The starting design was a nanobody set against the bacterial small ribosomal subunit protein bS16. Every structure and binding outcome described here was computed, and none was measured.

Target sequence: MVKLRMQRGGKTHRPFYKIVATHGTRKRDGDYIERIGSYDSIVTPPKVTIDEAKALKWLSQGAQPSDTVKSLLRKAGILHKWRLTAKGMAAEEIQAEMEKWRAKQGEKAAAKRVKKTKALKKKTETKAEVKTEPAAPAAE

Starting nanobody: EVQLVESGGGLVQAGGSLRLSCVASGITIGNKALAWYRQPPGNERDWVATIVGSEIYYADSVKGRFTVSRDNAKNTLYLQMNSLEPEDTATYYCWDLYNSIWGQGTLVTVSS

A model of the two together, with the target as the first chain:
């Protein structure tokens, strides 16, 4: 069974990871079948590069990504594209659906920022009042 | 309810042939990604082949001997196995990669 895993490839104190396809039974001294990407954790936010065609090839062969690789594939939209491909969707329809998915990810990020700002504002109001109701309206 | 039911397994002599069927219900297989896996006695499941749309991929160990096909009218995936060897002895499973659903399996025994 093939697995998609992170494999450390950087120098000591400078973590750099390869994203690789490996045989699932036993790893031989860091050998792998194919590199499909990289994860550079030195920068903030981490720089992630994944070859989509290689990832989709291995997923079509039933390769099992580790939890970390699965999260990276999901964030890159590769798992979403794979799900659409696996259900037999036509290429044109997949492209349209991927555009919708990217737009929705932008909306989620924007909404998360609004919730964080709102929660911070509510905290400040609660701290400033001697007695506050649980659902006090924003005063500022 | 989505189900996959494999059939066509049995005892066959080395060099023989066998055709497995995987009948789907609760879904239409269409161009979906479907796969065959096998589990030899006492071992993990191994990938055999995948079909998605018109693309078919085979494990190196079965290339040239096994052929995958599907019949959308019967909602059925097939595995034609030729030139069978004792090492092909396993329980064979059909897998829907999209829904992550396994069939119950069908046992193939290849005697020497």
């Amino acid at each position: 069974m093939v697995k998609l895993r992170m494999q450390r490839g950087g120098k000591t104190h400078r973590p750099f990871y390869k994203i690789v396809a490996t045989h699932g039974t036993r790893k031989r001294d860091g050998d792998y079948i194919e590199r499909i990407g990289s994860y550079d954790s030195i920068v903030t936010p981490p720089k992630v590069t994944i070859d989509e065609a290689k990832a989709l090839k291995w997923l079509s062969q039933g390769a099992q990504p580790s939890d970390t690789v699965k999260s990276l594939l999901r964030k890159a939209g590769i798992l979403h594209k794979w799900r659409l491909t696996a259900k037999g969707m036509a290429a044109e329809e997949i492209q349209a659906e991927m555009e919708k998915w990217r737009a929705k990810q932008g909306e989620k990020a924007a909404a998360k920022r609004v919730k964080k700002t709102k929660a911070l504002k509510k905290k400040t109001e609660t701290k400033a009042e001697v007695k506050t109701e649980p659902a006090a309206p924003a005063a500022e | 309810e989505v189900q996959l039911v494999e059939s066509g397994g049995g005892l066959v002599q080395a060099g023989g042939s066998l055709r497995l069927s995987c009948v789907a219900s609760g879904i239409t297989i269409g161009n979906k990604a479907l796969a065959w896996y096998r589990q030899p006695p006492g071992n993990e499941r191994d990938w055999v082949a995948t079909i998605v749309g018109s693309e078919i991929y085979y494990a190196d160990s079965v290339k040239g001997r096994f052929t995958v096909s599907r019949d959308n009218a019967k909602n059925t995936l097939y595995l034609q196995m030729n030139s069978l060897e004792p090492e092909d002895t396993a329980t064979y499973y059909c897998w829907d990669l999209y829904n992550s659903i396994w069939g119950q399996g069908t046992l193939v025994t290849v005697s020497s």

Residues are numbered sequentially along each chain, not by an antibody scheme. The nanobody sat against two helical stretches of the target, Leu59 to Gln61 and Trp82 to Lys87. In CDR1, its Asn31 lay on the target's Gly88 and its Lys32 on Lys87, while Ala33 touched Trp82 and Ala86 and shared a backbone hydrogen bond with the latter. Framework Trp47 rested on the target's Gln61. In CDR2, Thr50 hydrogen-bonded to the backbone of Ser60 and Val52 met Thr85. In CDR3, Leu97 reached Ser60 and Trp82, and Tyr98 covered Arg83, Ala86 and Lys87.

Each design was made from, and compared with, the best one so far, called the reference.

## Design 1: Y98E

Glutamate replaced the binder's Tyr98, which lay across the target's Arg83, Ala86 and Lys87. Binding was predicted to weaken, and the reference stayed. No reliable pose emerged. An acid might seem a natural partner for arginine and lysine, but their long side chains also offer a surface for an aromatic ring, which glutamate probably could not cover.

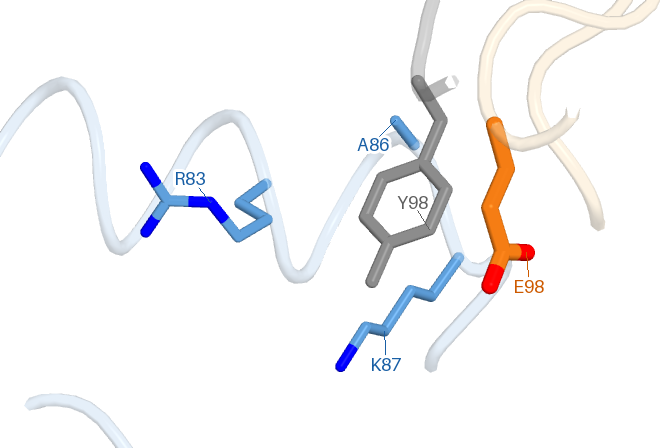
Y98E beside the target's Arg83, Ala86 and Lys87, with the old side chain in gray, the new one in orange and target residues in blue. Here and below, any dashes link polar atoms that lie close in one sampled model; the discussion ignores those that don't recur across predictions.

## Design 2: S100R

Ser100 in CDR3, which had no consistent contact with the target, became arginine. The substitution was predicted to enhance affinity, and this design became the reference. Arg100 found no steady partner either, so the contacts do not explain the gain.

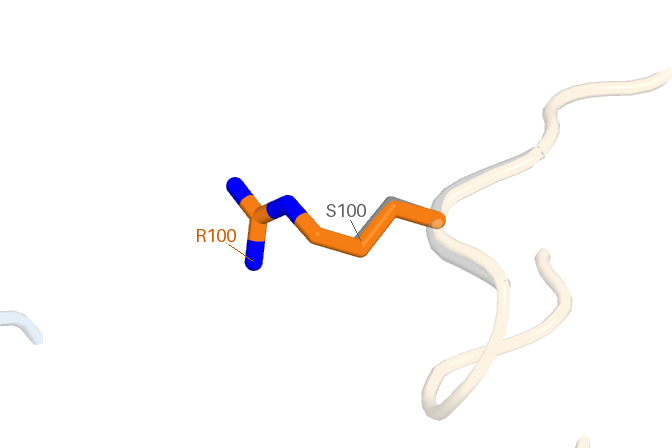
S100R, with the old binder laid onto the new pose and no target residue near enough to draw.

## Design 3: N31Q

Asn31 in CDR1, resting on the target's Gly88, was lengthened to glutamine. Predicted affinity came out even with the reference, which was kept. Gln31 lay on the same glycine, suggesting that the exact reach of the amide mattered little.

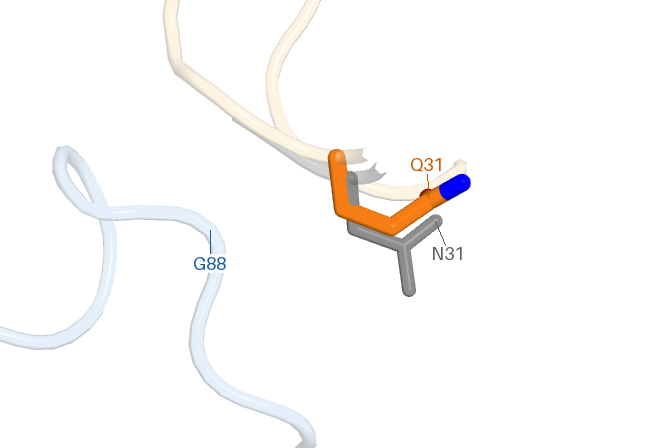
N31Q next to the target's Gly88.

## Design 4: Y57Q

Tyr57 in CDR2 only grazed the target's Ser60. With glutamine in its place, the binder was impaired in modelled binding, and the substitution was dropped. The nanobody took a different pose, with Gln57 brushing Arg83 and Lys87. The tyrosine's faint contact does little to explain such a rearrangement.

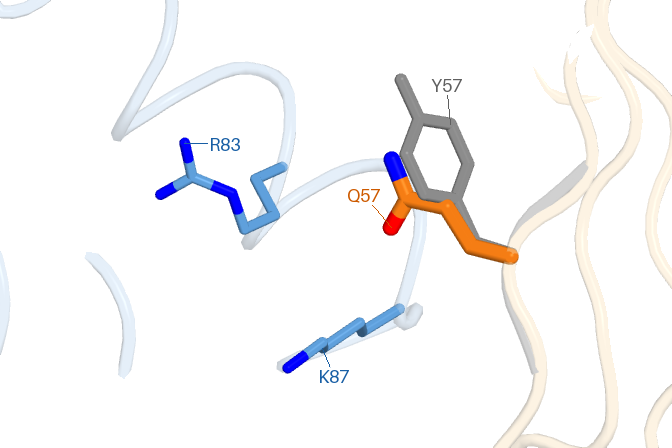
Y57Q with the target's Arg83 and Lys87, the old binder laid onto the new pose.

## Design 5: V52P

Proline replaced Val52, the CDR2 residue that leaned on the target's Thr85. Binding was expected to stay about the same, so valine was retained. The pose changed, and Pro52 settled against Trp82. Proline is compact and nonpolar like valine, which may have let it find a comparable contact.

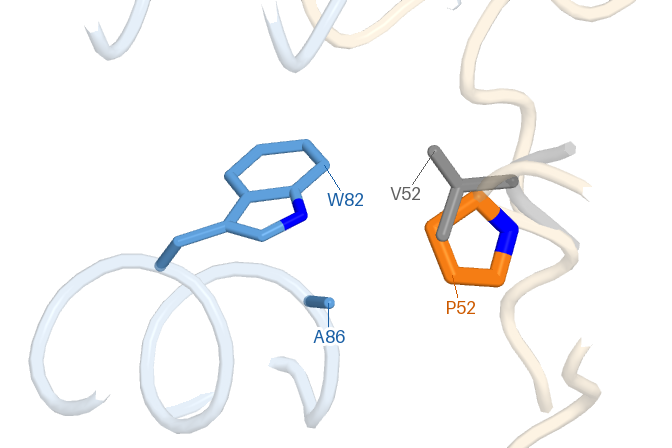
V52P with the target's Trp82 and Ala86, the old binder laid onto the new pose.

## Design 6: K32R

In the reference, CDR1's Lys32 hydrogen-bonded to the backbone of the target's Lys87. Exchanging it for arginine was predicted to preserve affinity, and the reference stood. Arg32 lay against Lys87 without that bond, so either long, basic side chain seemed to serve.

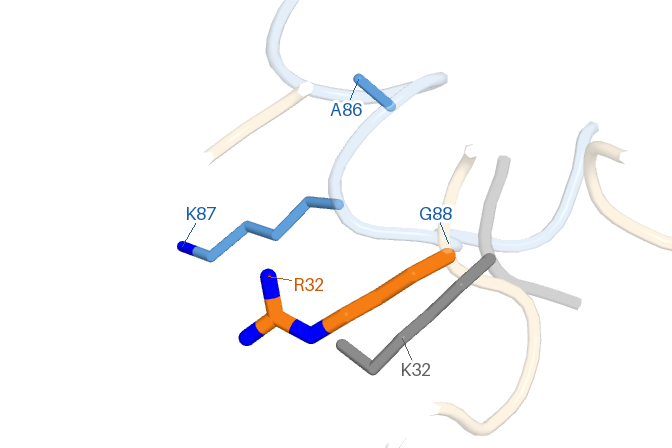
K32R beside the target's Ala86, Lys87 and Gly88.

## Design 7: T50Q

Thr50 in CDR2, which touched the target's Ser60 and hydrogen-bonded to its backbone, became glutamine. Computed affinity came out ahead, making this the new reference, with Gln50 and Arg100.

The longer side chain bonded to the backbones of both Leu59 and Ser60, and the pose shifted. The binder's Trp47 gained contact with Gly62, and its Val52 moved from Thr85 to Ser60 and Trp82. Meanwhile, its Tyr37 lost a hydrogen bond to the backbone of Gln61, and Leu97 left Ser60. The amide's extra reach plausibly helped, though much else moved with it.

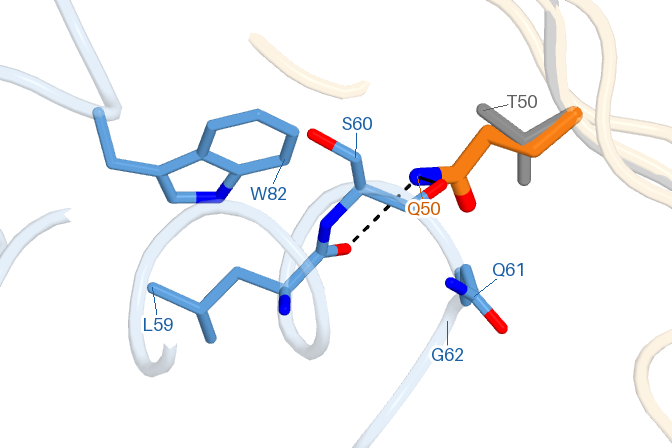
T50Q with the target's Leu59, Ser60, Gln61, Gly62 and Trp82, the old binder laid onto the new pose.

## Design 8: A33P, Y57P and R100Y

Prolines replaced Ala33, which shared a backbone hydrogen bond with the target's Ala86, and Tyr57, which now rested on Ser60 and Gln61. Tyrosine replaced Arg100, which sat near the like-charged Arg83 of the target. Carrying all three, the binder was severely impaired in predicted binding, and the set was discarded.

There was no trustworthy pose. Proline lacks a backbone NH and can distort a strand, so it may have disturbed the pairing with Ala86, but no single substitution can be blamed.

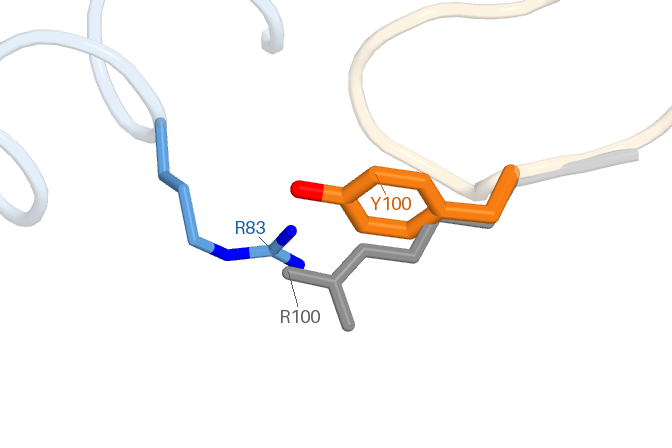
R100Y near the target's Arg83, the variant laid onto the earlier design's pose.

## Design 9: L97F

Leu97 in CDR3, now touching only the target's Trp82, was enlarged to phenylalanine. Binding was predicted to weaken sharply, and the reference held.

Phe97 reached both Ser60 and Trp82. The binder's Gln50 gained a hydrogen bond to Ser60 but lost the one to Leu59's backbone, while Trp47 let go of Gly62 and Val52 of Ser60. The ring may have competed with Gln50 for room around Ser60.

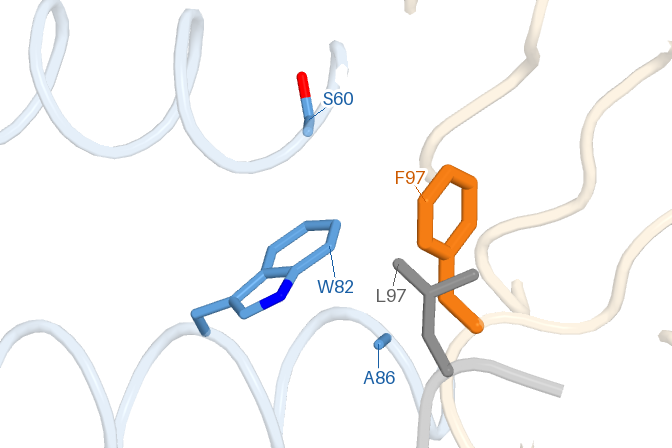
L97F among the target's Ser60, Trp82 and Ala86.

## Design 10: Y98Q

Glutamine replaced Tyr98, which covered the target's Arg83, Ala86 and Lys87 and hydrogen-bonded to Arg83 through its own backbone. The variant was predicted to lower affinity greatly and was set aside. No dependable pose was found. Since neutral glutamine and charged glutamate both fared poorly, the missing ring was the likelier cause than the charge.

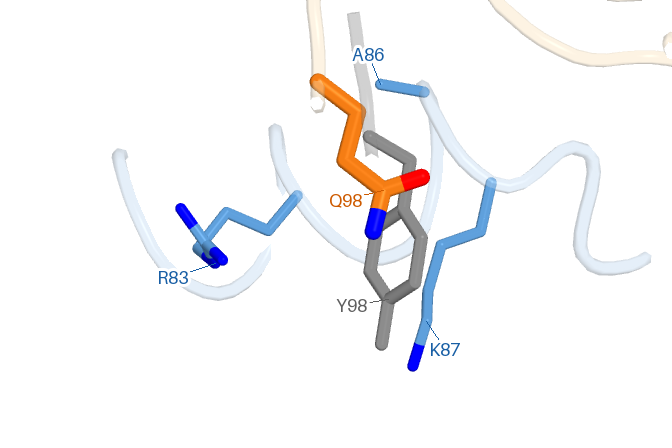
Y98Q beside the target's Arg83, Ala86 and Lys87.

## Design 11: V52S

Val52, lying against the target's Ser60 and Trp82, became serine. Modelled affinity came out far behind the reference, which was unchanged. The binder had no convincing placement. A small, polar side chain probably could not supply the nonpolar surface that valine offered the tryptophan.

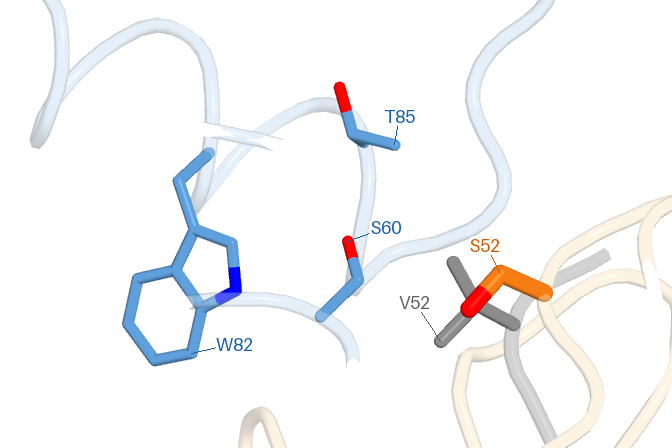
V52S with the target's Ser60, Trp82 and Thr85.

## Design 12: V52A

The same valine, on the target's Ser60 and Trp82, was trimmed to alanine. Carrying it, the binder was heavily impaired in predicted binding, so valine stayed. Again no reliable pose emerged. Being nonpolar was apparently not enough without some bulk, which fits the earlier tolerance of proline, although that was in a different background and pose.

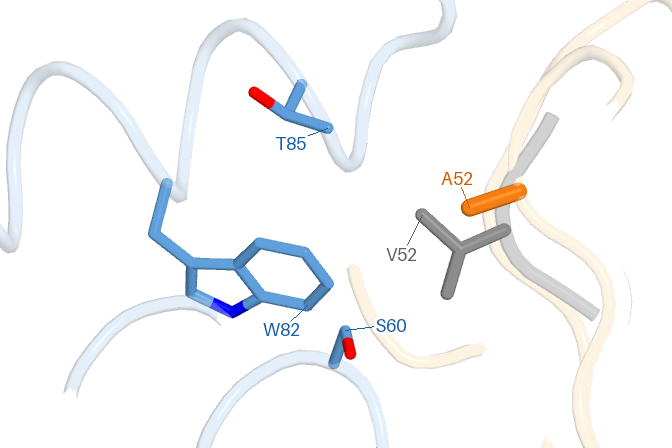
V52A with the target's Ser60, Trp82 and Thr85.

## Design 13: Q50T, I56L and L97F

Gln50, bonded to the backbones of the target's Leu59 and Ser60, returned to threonine. Ile56 in CDR2, with no steady contact, became leucine, and Leu97, on the target's Trp82, became phenylalanine. Together they were predicted to improve binding, and all three joined Arg100 in the new reference.

Thr50 bonded to the backbone of Ser60, Phe97 lay on Ser60 and Trp82, and Leu56 made no lasting contact. The binder's Ala33 regained Trp82, Val52 moved from Ser60 and Trp82 back to Thr85, and Trp47 left Gly62. L97F had been costly alongside Gln50, so the shorter threonine may have made room for the ring. A contribution from Leu56 cannot be separated out.

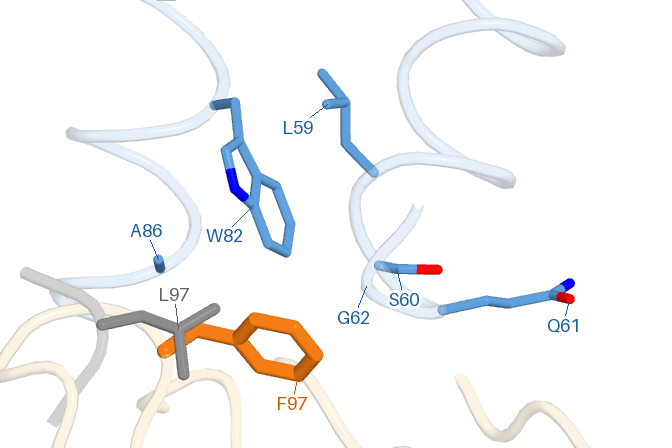
L97F with the target's Leu59 to Gly62, Trp82 and Ala86.

## Design 14: K32V, F97W and Y98D

Valine replaced Lys32, which touched the target's Lys87. Tryptophan replaced Phe97, on Ser60 and Trp82, and aspartate replaced Tyr98, on Arg83, Ala86 and Lys87. The combination was predicted to lower affinity steeply and was not kept.

The binder moved to another part of the target, with Trp97 on Glu107 and Ala110, Asp98 on Val114, and Val32 grazing Arg113. Removing Tyr98 had been harmful before, but any of the three could have contributed here.

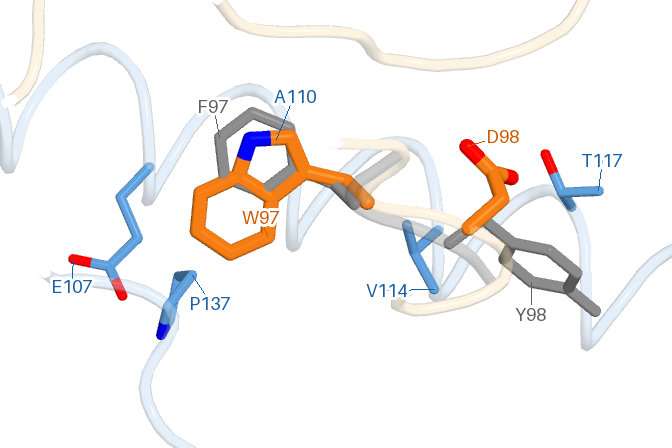
F97W and Y98D with the target's Glu107, Ala110, Val114, Thr117 and Pro137, the old binder laid onto the new pose.

## Design 15: N31S

Asn31, still on the target's Gly88, was shortened to serine. Predicted affinity came out level, and asparagine remained. Ser31 kept the contact, as glutamine had. Glycine has no side chain to fit around, which may be why polar residues of different lengths did equally well.

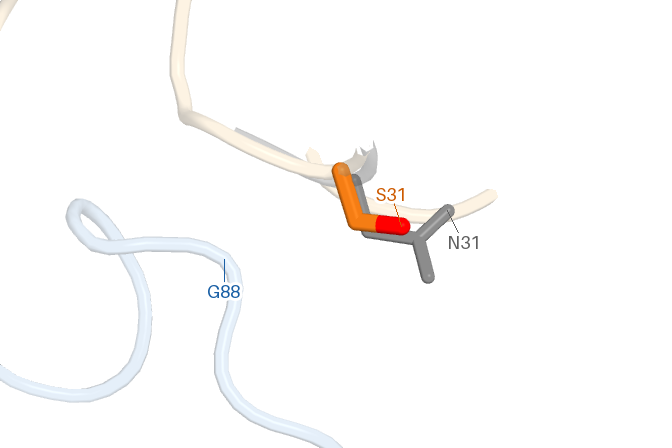
N31S next to the target's Gly88.

## Design 16: F97W

Phe97, against the target's Ser60 and Trp82, became tryptophan with no other change. The binder was impaired in computed binding, and phenylalanine was retained. Trp97 still met Trp82 but touched Gly62 in place of Ser60. The larger ring system probably fitted less well into the space between the two helical stretches.

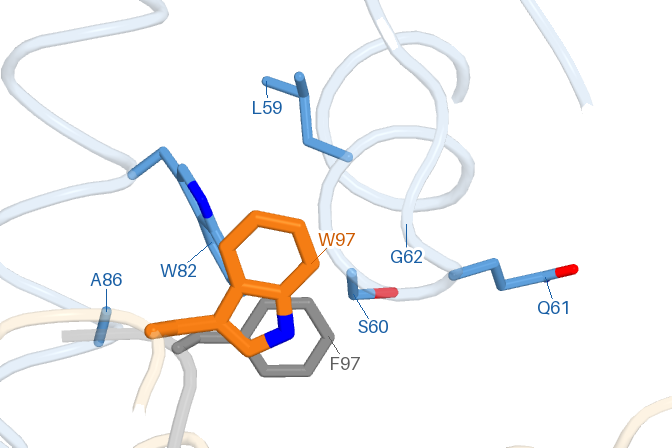
F97W with the target's Leu59 to Gly62, Trp82 and Ala86.

## Design 17: N31A, A33V and F97R

Asn31, on the target's Gly88, became alanine. Ala33, which touched Trp82 and paired with the backbone of Ala86, became valine, and Phe97, on Ser60 and Trp82, became arginine. Binding was expected to weaken greatly, and the reference stayed.

No credible pose was obtained. Valine may have crowded the backbone pairing, and arginine would have put a charge against the target's tryptophan. Position 31 had been forgiving, but the three effects were not separated.

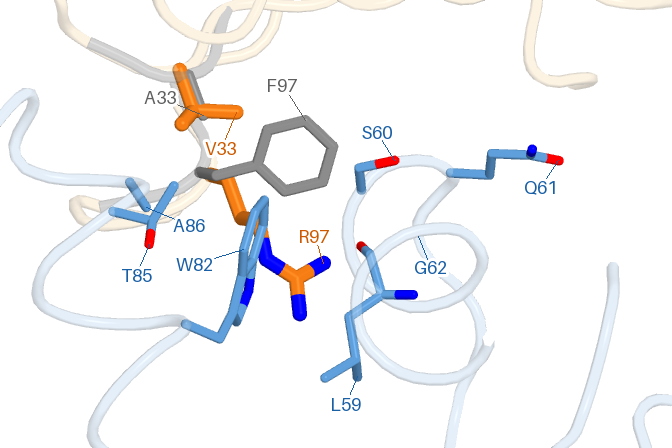
F97R and A33V with the target's Leu59 to Gly62, Trp82, Thr85 and Ala86, the variant laid onto the earlier design's pose.

## Design 18: Y57N

Tyr57, once more just skimming the target's Ser60, became asparagine. The substitution was predicted to preserve affinity and was not carried forward. Asn57 had no steady contact, and the binder's Val52 lost touch with Thr85. The ring was apparently dispensable here, and the contacts do not show why the similar glutamine had done worse in an earlier background.

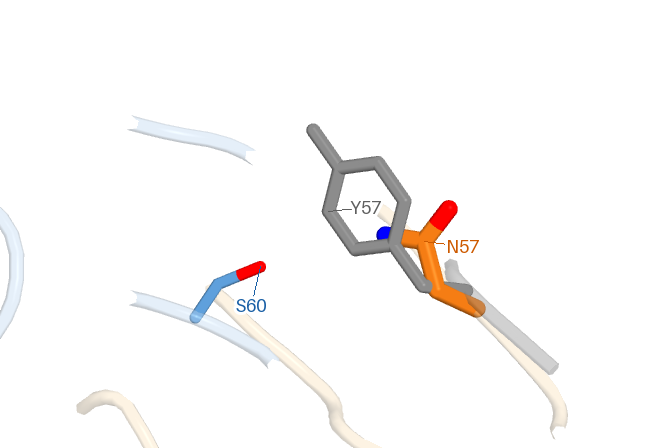
Y57N near the target's Ser60.

## What the target wants

Design 13 was the best overall. It differed from the start by I56L, L97F and S100R, and its predicted binding was far better, with a confidently modelled interface.

Final nanobody: EVQLVESGGGLVQAGGSLRLSCVASGITIGNKALAWYRQPPGNERDWVATIVGSELYYADSVKGRFTVSRDNAKNTLYLQMNSLEPEDTATYYCWDFYNRIWGQGTLVTVSS

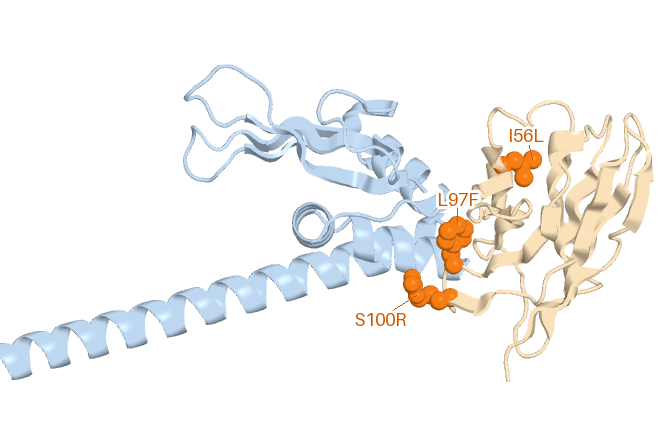
The whole final complex, with the target in pale blue, the binder in pale orange and the side chains that differ from the start as orange spheres.

The predictions favor a binder that bridges the target's Ser60 and its Trp82 to Lys87 stretch. They favor tyrosine at binder position 98, spread over Arg83, Ala86 and Lys87, and phenylalanine at 97, against Ser60 and Trp82, when a short threonine at 50 bonds to the Ser60 backbone. Glutamine at 50 suited Leu97 instead. Position 52 does best with a compact nonpolar side chain such as valine. Ala33, paired with the backbone of Ala86, is worth keeping, though it was only changed alongside other residues, and Trp47 on Gln61 was never tested.

There is more freedom at position 31, which accepted several polar residues, and at 32, which took lysine or arginine. Position 57 gave mixed results, and Arg100 helped for no visible reason. The predictions argue against trading Tyr98 for an acid or amide, shrinking Val52, enlarging position 97 to tryptophan, or combining Phe97 with Gln50.